The target is DoxX from Bacillus.

Target sequence: MNYKEKEFTLDLKEKIINIEQKLRNVSVQLLQKYAPLFVKKDMELFIELEKSKKDTFEIGYKSSILLAVTDAQGDMIDFYTIPIWECNRHFFGLPVSINLPGSKVMGELIDESEKDIQIELREHLEEFLELPD

Starting antibody Fv, numbered sequentially along each chain: VH: EVQLQESGPSLVKPSQTLSLTCSVTGDSVTSHFWSWIRKFPGNKLEYMGYISPQGNTYYHPSLKSRISITRDTSKNQYYLQLNSVTTEDTATYYCARPGLQYWGQGTSVTVSS VL: DIVLTQSPATLSVTPGDSVSLSCRASQSVGDILHWYQQKSHESPRLLIKYASYRLSGIPSRFSGSGSGTDFTLSINSVETEDFGMYFCQQRLTRPTTFGGGTKLEIK

A model of the two together, with the target as the first chain:
Amino acid sequence: MNYKEKEFTLDLKEKIINIEQKLRNVSVQLLQKYAPLFVKKDMELFIELEKSKKDTFEIGYKSSILLAVTDAQGDMIDFYTIPIWECNRHFFGLPVSINLPGSKVMGELIDESEKDIQIELREHLEEFLELPD
Amino acid sequence: EVQLQESGPSLVKPSQTLSLTCSVTGDSVTSHFWSWIRKFPGNKLEYMGYISPQGNTYYHPSLKSRISITRDTSKNQYYLQLNSVTTEDTATYYCARPGLQYWGQGTSVTVSS
Amino acid sequence: DIVLTQSPATLSVTPGDSVSLSCRASQSVGDILHWYQQKSHESPRLLIKYASYRLSGIPSRFSGSGSGTDFTLSINSVETEDFGMYFCQQRLTRPTTFGGGTKLEIK
Repeated sequence: MNYKEKEFTLDLKEKIINIEQKLRNVSVQLLQKYAPLFVKKDMELFIELEKSKKDTFEIGYKSSILLAVTDAQGDMIDFYTIPIWECNRHFFGLPVSINLPGSKVMGELIDESEKDIQIELREHLEEFLELPD
Repeated sequence: EVQLQESGPSLVKPSQTLSLTCSVTGDSVTSHFWSWIRKFPGNKLEYMGYISPQGNTYYHPSLKSRISITRDTSKNQYYLQLNSVTTEDTATYYCARPGLQYWGQGTSVTVSS
Repeated sequence: DIVLTQSPATLSVTPGDSVSLSCRASQSVGDILHWYQQKSHESPRLLIKYASYRLSGIPSRFSGSGSGTDFTLSINSVETEDFGMYFCQQRLTRPTTFGGGTKLEIK
């Protein structure tokens, strides 16, 4: 879902924070379920909710779920992310780093439900566990 | 193969900023999570935080207002900055890769007048 | 924060004794609990991950058990090189936390 800067209200901020917290909880549940299965294959699973900045409405803010897998030596072998919320400046629909005349701040919020994200993550995790390495 | 080495001052005055460097060899500082952990006198360990492969950071809530973890990909190093130190920040500081098979040797830091 | 309580704080033994070190979590951490050894003037050494998975190169006299809130590190027939500090750690939820440690010392 796309939001204009005028829509950056306290209610929207609370909605985003609530979604981030629910998805953090999903990450903890999946880590608890799947991490032991990865260790049996001499791998290690990491699932983290990450935020690039402190303020949800700060230009350049991005939150995401990061899924990472390492091998027996601790080397990274897979890396998967799902964006949750991004707040960026745009000029005619293109992201820009500077405040150009006519540019505007816009936000993009994840459309999928908590259940759909949980299913997507599980499918990725289970597909990876079937890989030969 | 992977080696981590802490460097920085062994003595810092109260209210100043503690700055430490971890030099990484045998791996890229952008290809994993990289952590700072400290051990207080009395053998208590505290996980301070990490920098992720994407460059995002996580900080222990008790340190969140004073801590910064950054990296320099061209030098293959990552850094700890702890502002406004007190004598309670006296500890041995370790850099480590989560999975925690790889630790630096640790660097002892004393905060004293 | 999840508090990990290790007991006893100190355990005095003779080489050849078998011992058990306890770690109790304030809430369930599933199997996401790890054990470290730290000898004087050394960095921590990972022994056991995920409650029971011994790392390659760790002697078979070390074993781990438990799930949820109650975990045990067992050392069958302690050797002189085993004396030092032992820490548990959980990594299920942030902040990652360590136990207060158990000192294993010679009697």

All structures and binding outcomes here are computed predictions, not measurements.

Round 1 makes the substitutions heavy F33I and light R94M, and predicted affinity rises. Heavy I33 keeps the phenylalanine's contacts with target F46 and L66 and trades E48 for M76. Light R94 formed a salt bridge with target E48 but sat near the positive R24. Methionine rests against E48 and hydrogen-bonds to R24 through its backbone. Relief of repulsion may help, though the two effects cannot be separated. Both substitutions are kept.

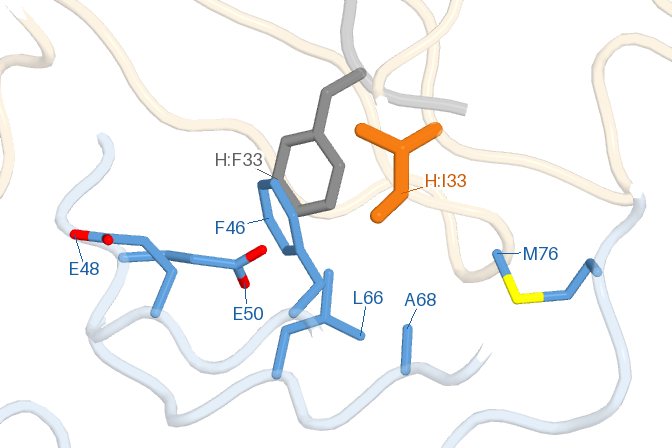
Heavy F33I near target F46, E48, L66 and M76, with the old side chain gray, the new one orange and the target's residues blue. The close-ups each come from a single predicted structure, whose polar contacts are dashed; some don't hold up in repeat predictions, and the text doesn't count them.

Round 2 tries heavy P53F/Q54L, and the modelled interaction gets much weaker. Both original residues lay against target F79, and heavy Q54 also hydrogen-bonded to target T81. The variant cannot be placed reliably, so its contacts offer no explanation.

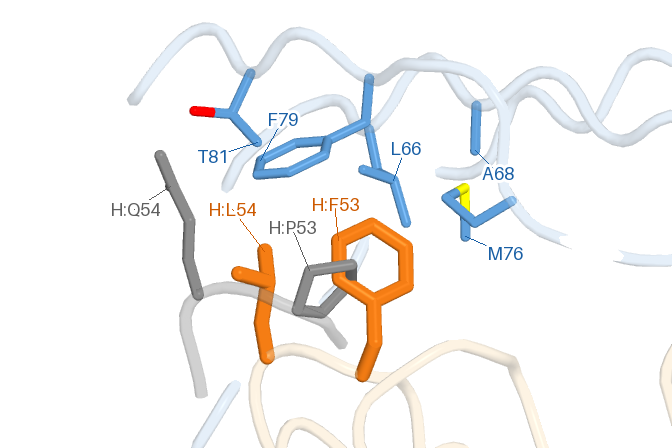
Heavy P53F/Q54L near target L66, M76, F79 and T81.

With heavy S31N and light G30L in round 3, the design is far less likely to bind, by the model. Heavy S31 only grazed target M76, and light G30 only grazed target Q32. The new side chains are larger, but the variant's position is too uncertain to show any crowding.

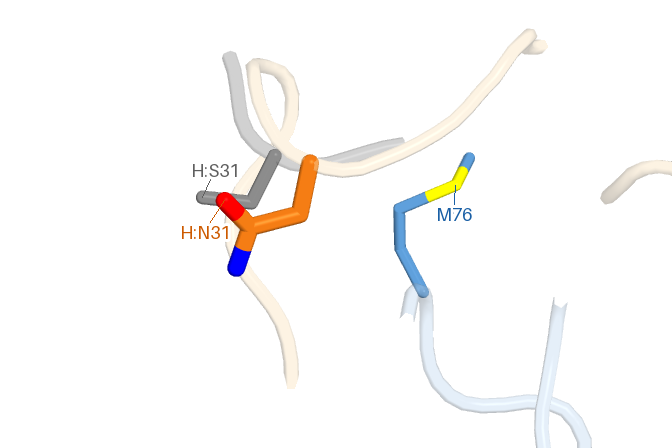
Heavy S31N beside target M76, with the variant laid onto the earlier design's pose.

Round 4 combines heavy H32F/Y59L with light G30L/R91K, and predicted affinity falls sharply. Heavy H32 hydrogen-bonded to the backbone of target G74, which a phenylalanine side chain cannot do. Heavy Y59 touched target S52, and light R91 touched target F46. With four changes and no dependable model of the complex, the cause stays open.

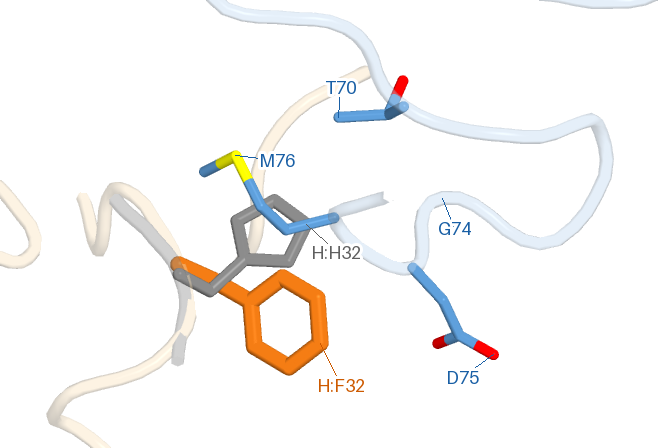
Heavy H32F near target T70, G74, D75 and M76.

In round 5, heavy N56L and light R91H weaken the modelled interaction. Heavy N56 rested against target K62, whereas leucine merely brushes target E50, K62 and S64, a polar patch that probably suits it poorly. Light H91 keeps the contact with target F46 and adds a hydrogen bond to E48, yet the pair is not kept.

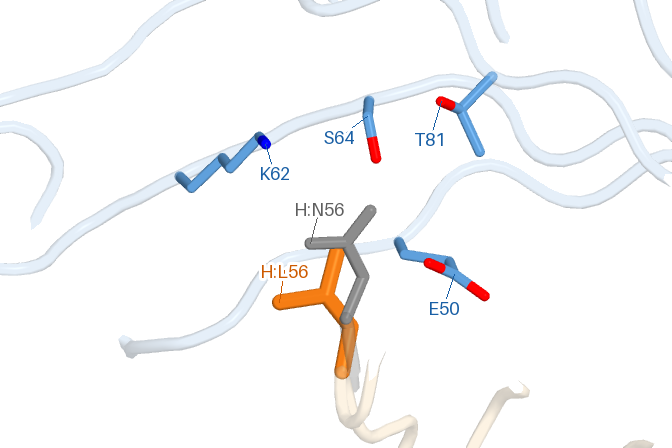
Heavy N56L near target E50, K62, S64 and T81.

Round 6 brings heavy S31L/Q101H and light R91H/M94N, and predicted affinity drops steeply. The two heavy residues had only marginal contacts, while light R91 and M94 lay against target F46 and E48, respectively. Asparagine offers less nonpolar surface than methionine, but no trustworthy arrangement emerges to test that explanation.

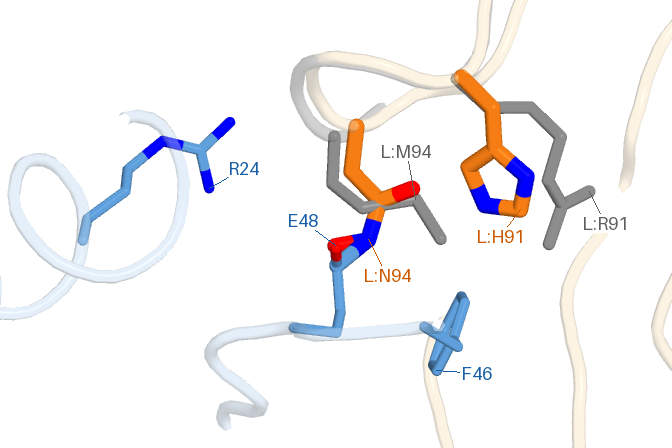
Light R91H/M94N near target R24, F46 and E48.

Heavy H32I and light I32V, in round 7, make binding much less likely in the model. Isoleucine cannot reproduce the histidine's hydrogen bond to target G74, and valine shortens a side chain that reached target L31. The placement is again uncertain, but alongside round 4 this hints that heavy position 32 needs a polar group.

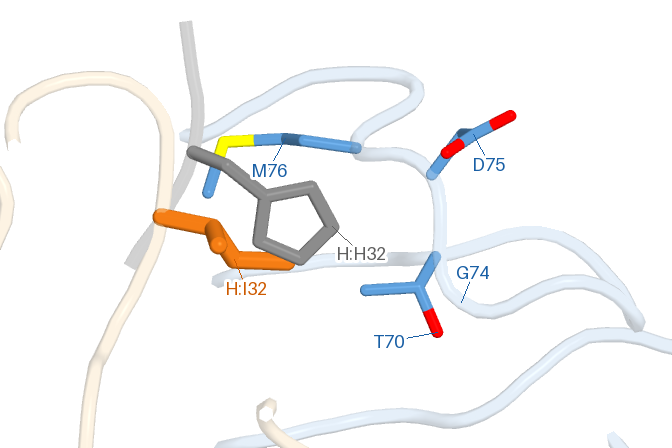
Heavy H32I near target T70, G74, D75 and M76.

Round 8 tests light G30A/M94H, and the modelled interaction becomes far weaker. Light A30 sits more closely against target Q32, and light H94 hydrogen-bonds to target E48. However, the backbone bond to target R24 disappears, as do the bond from heavy H32 to target G74 and the contact of light T93 with target V28. These losses may outweigh the gains. The round 1 design remains the best design so far.

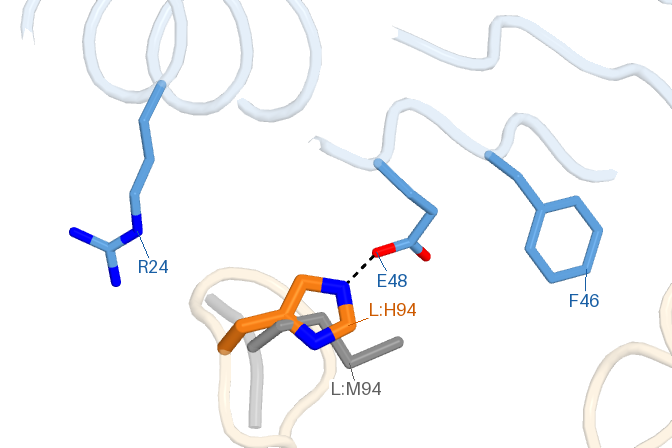
Light M94H near target R24, F46 and E48.

Round 9 introduces heavy P53F/P98L, and predicted affinity rises. Where proline reached only target F79, heavy F53 spans L66, M76 and F79, a hydrophobic patch well suited to an aromatic ring. Heavy L98 retains the contact with target F46, and heavy S52 and light Y50 regain hydrogen bonds to target E50 and E44, respectively. Both substitutions are carried forward, so P53F is not ruled out by round 2.

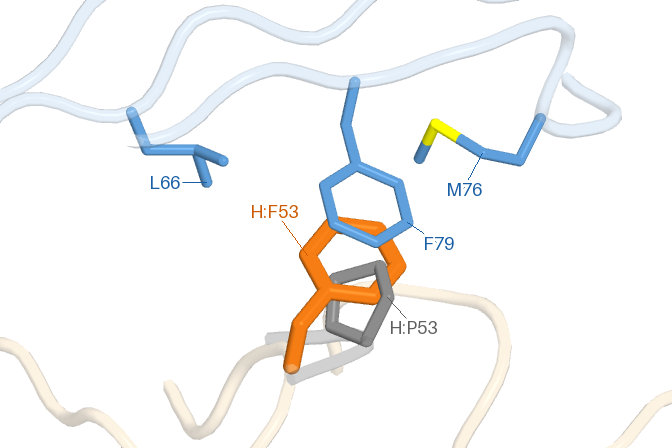
Heavy P53F near target L66, M76 and F79.

Round 10 makes heavy H32N/Q54L, and the modelled interaction gets stronger. Heavy N32 gives up contacts with target D75 and M76 but preserves the hydrogen bond to G74, supporting the case for a polar group. Heavy Q54 no longer had a steady partner, and leucine now reaches target F79. Both are kept. The design now contains both substitutions from round 2, showing how much their effect depends on the surrounding residues.

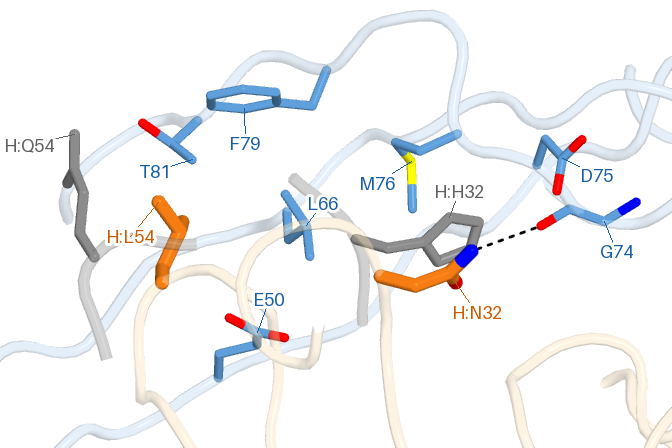
Heavy H32N/Q54L near target G74, D75, M76 and F79.

After heavy L98N/L100F/Q101K and light T96W in round 11, the design is more likely to bind, by the model. Light T96 had no lasting contact, but tryptophan reaches target F46, just as heavy N98 loosens the leucine's hold on that ring. Heavy K101 turns a glancing contact with target Q73 into a hydrogen bond. Heavy position 100 has no steady partner before or after. None can be credited alone, and all four enter the best design so far.

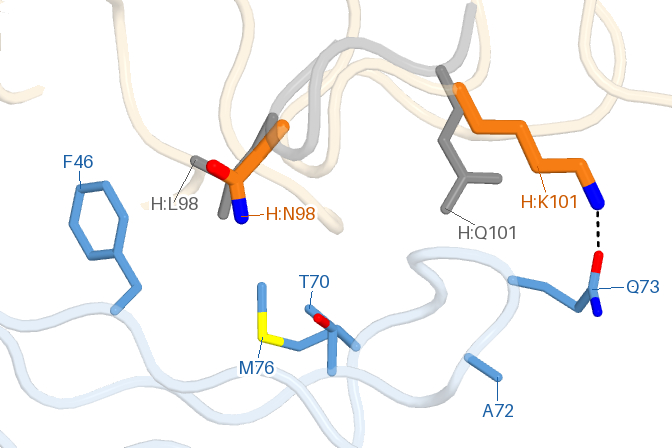
Heavy L98N/Q101K near target F46, T70, A72 and Q73.

Round 12 tries heavy R97D and light Y50R, and predicted affinity falls a long way. Heavy R97 formed a salt bridge with target D75 and hydrogen bonds to the backbone of Q73 and G74. Aspartate, shorter and oppositely charged, keeps none of these. Light Y50 covered target A35, V39 and E44, whereas arginine meets P36 and V39. The lost arginine network is a plausible cause, though it is not isolated.

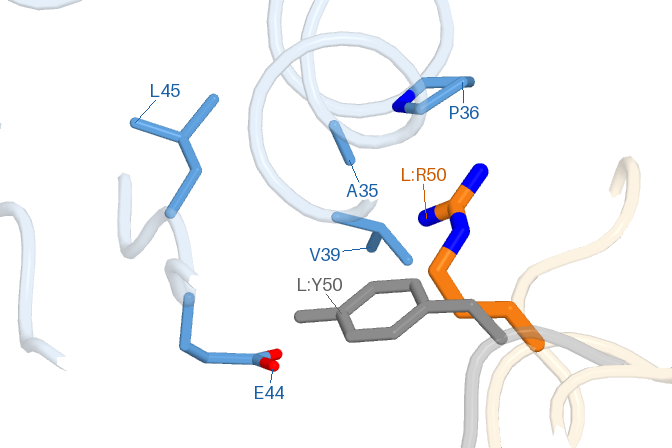
Light Y50R near target A35, P36, V39 and E44.

With heavy Y59R and light R91K in round 13, the modelled interaction gets weaker. Heavy R59 still touches target K54, as tyrosine did, but puts two positive charges together. Nearby backbone bonds from heavy T57 to target K51 and from heavy I67 to target K54 vanish. Light K91 gains a salt bridge with target E44, apparently too little to compensate.

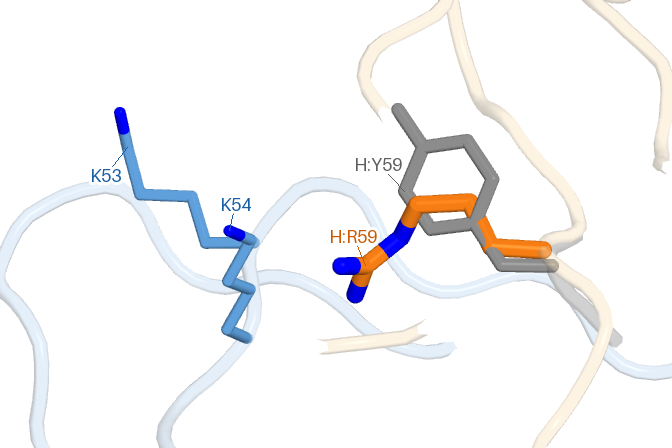
Heavy Y59R near target K53 and K54.

Round 14 combines heavy S31A/Y50K/S52V with light D31I, and predicted affinity falls. Heavy Y50 and S52 both hydrogen-bonded to target E50. Lysine instead forms a salt bridge with target E48 and leaves F46, while valine only leans against E50 and L66. Heavy A31 still grazes target M76, and light I31 gains closer contact with target P36. Losing both bonds to E50, and the backbone bond to target K51, may explain the decline.

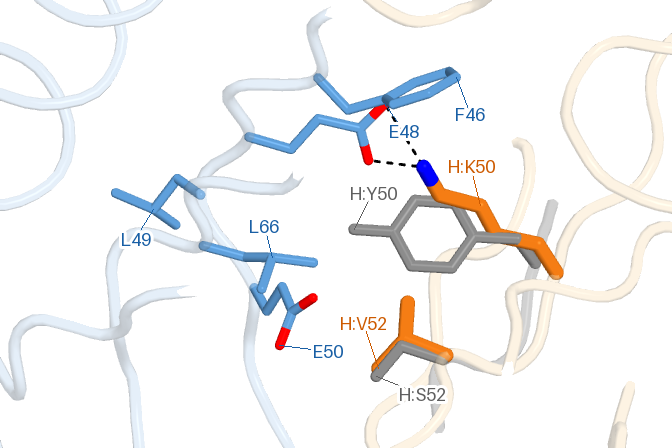
Heavy Y50K/S52V near target F46, E48, E50 and L66.

The best design overall comes from round 11 and carries heavy H32N/F33I/P53F/Q54L/L98N/L100F/Q101K and light R94M/T96W. Its predicted affinity is far above that of the start, and its interface is modelled with confidence.

Final sequence: VH: EVQLQESGPSLVKPSQTLSLTCSVTGDSVTSNIWSWIRKFPGNKLEYMGYISFLGNTYYHPSLKSRISITRDTSKNQYYLQLNSVTTEDTATYYCARNGFKYWGQGTSVTVSS VL: DIVLTQSPATLSVTPGDSVSLSCRASQSVGDILHWYQQKSHESPRLLIKYASYRLSGIPSRFSGSGSGTDFTLSINSVETEDFGMYFCQQRLTMPWTFGGGTKLEIK

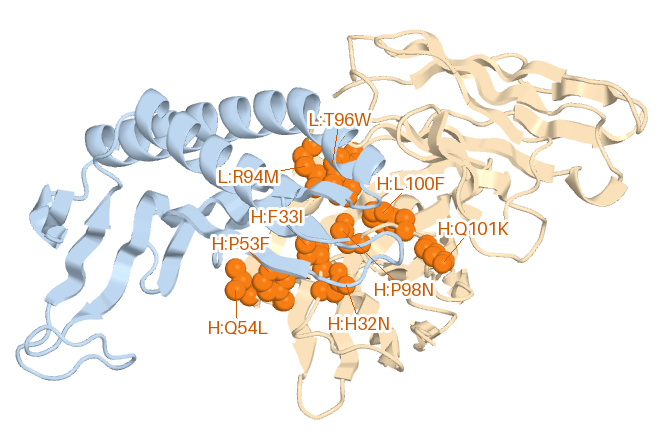
The final complex, with the target pale blue, the binder pale orange and the side chains that differ from the start as orange spheres.

The predictions favor hydrophobic cover for the target's strands: heavy I33, heavy Y50 and light W96 around F46, and an aromatic heavy F53 across L66, M76 and F79. On the target's helical surface from V28 to V39, they favor the nonpolar light I32 and L92 and the aromatic light Y50 and Y53. An uncharged methionine suits light position 94, beside target R24.

Among polar contacts, they favor hydrogen-bonding heavy Y50, S52 and N56 around target E50. The target's Q73–D75 loop appears to want a polar heavy position 32, an arginine at heavy 97 and a donor such as lysine at heavy 101.

Although these changes were only tested in combination, the predictions argue against nonpolar residues at heavy 32, 52 and 56, replacing light G30 or R91, an acid facing target D75, and positive charge beside target K54. A new salt bridge is no guarantee of higher predicted affinity when established hydrogen bonds are lost with it.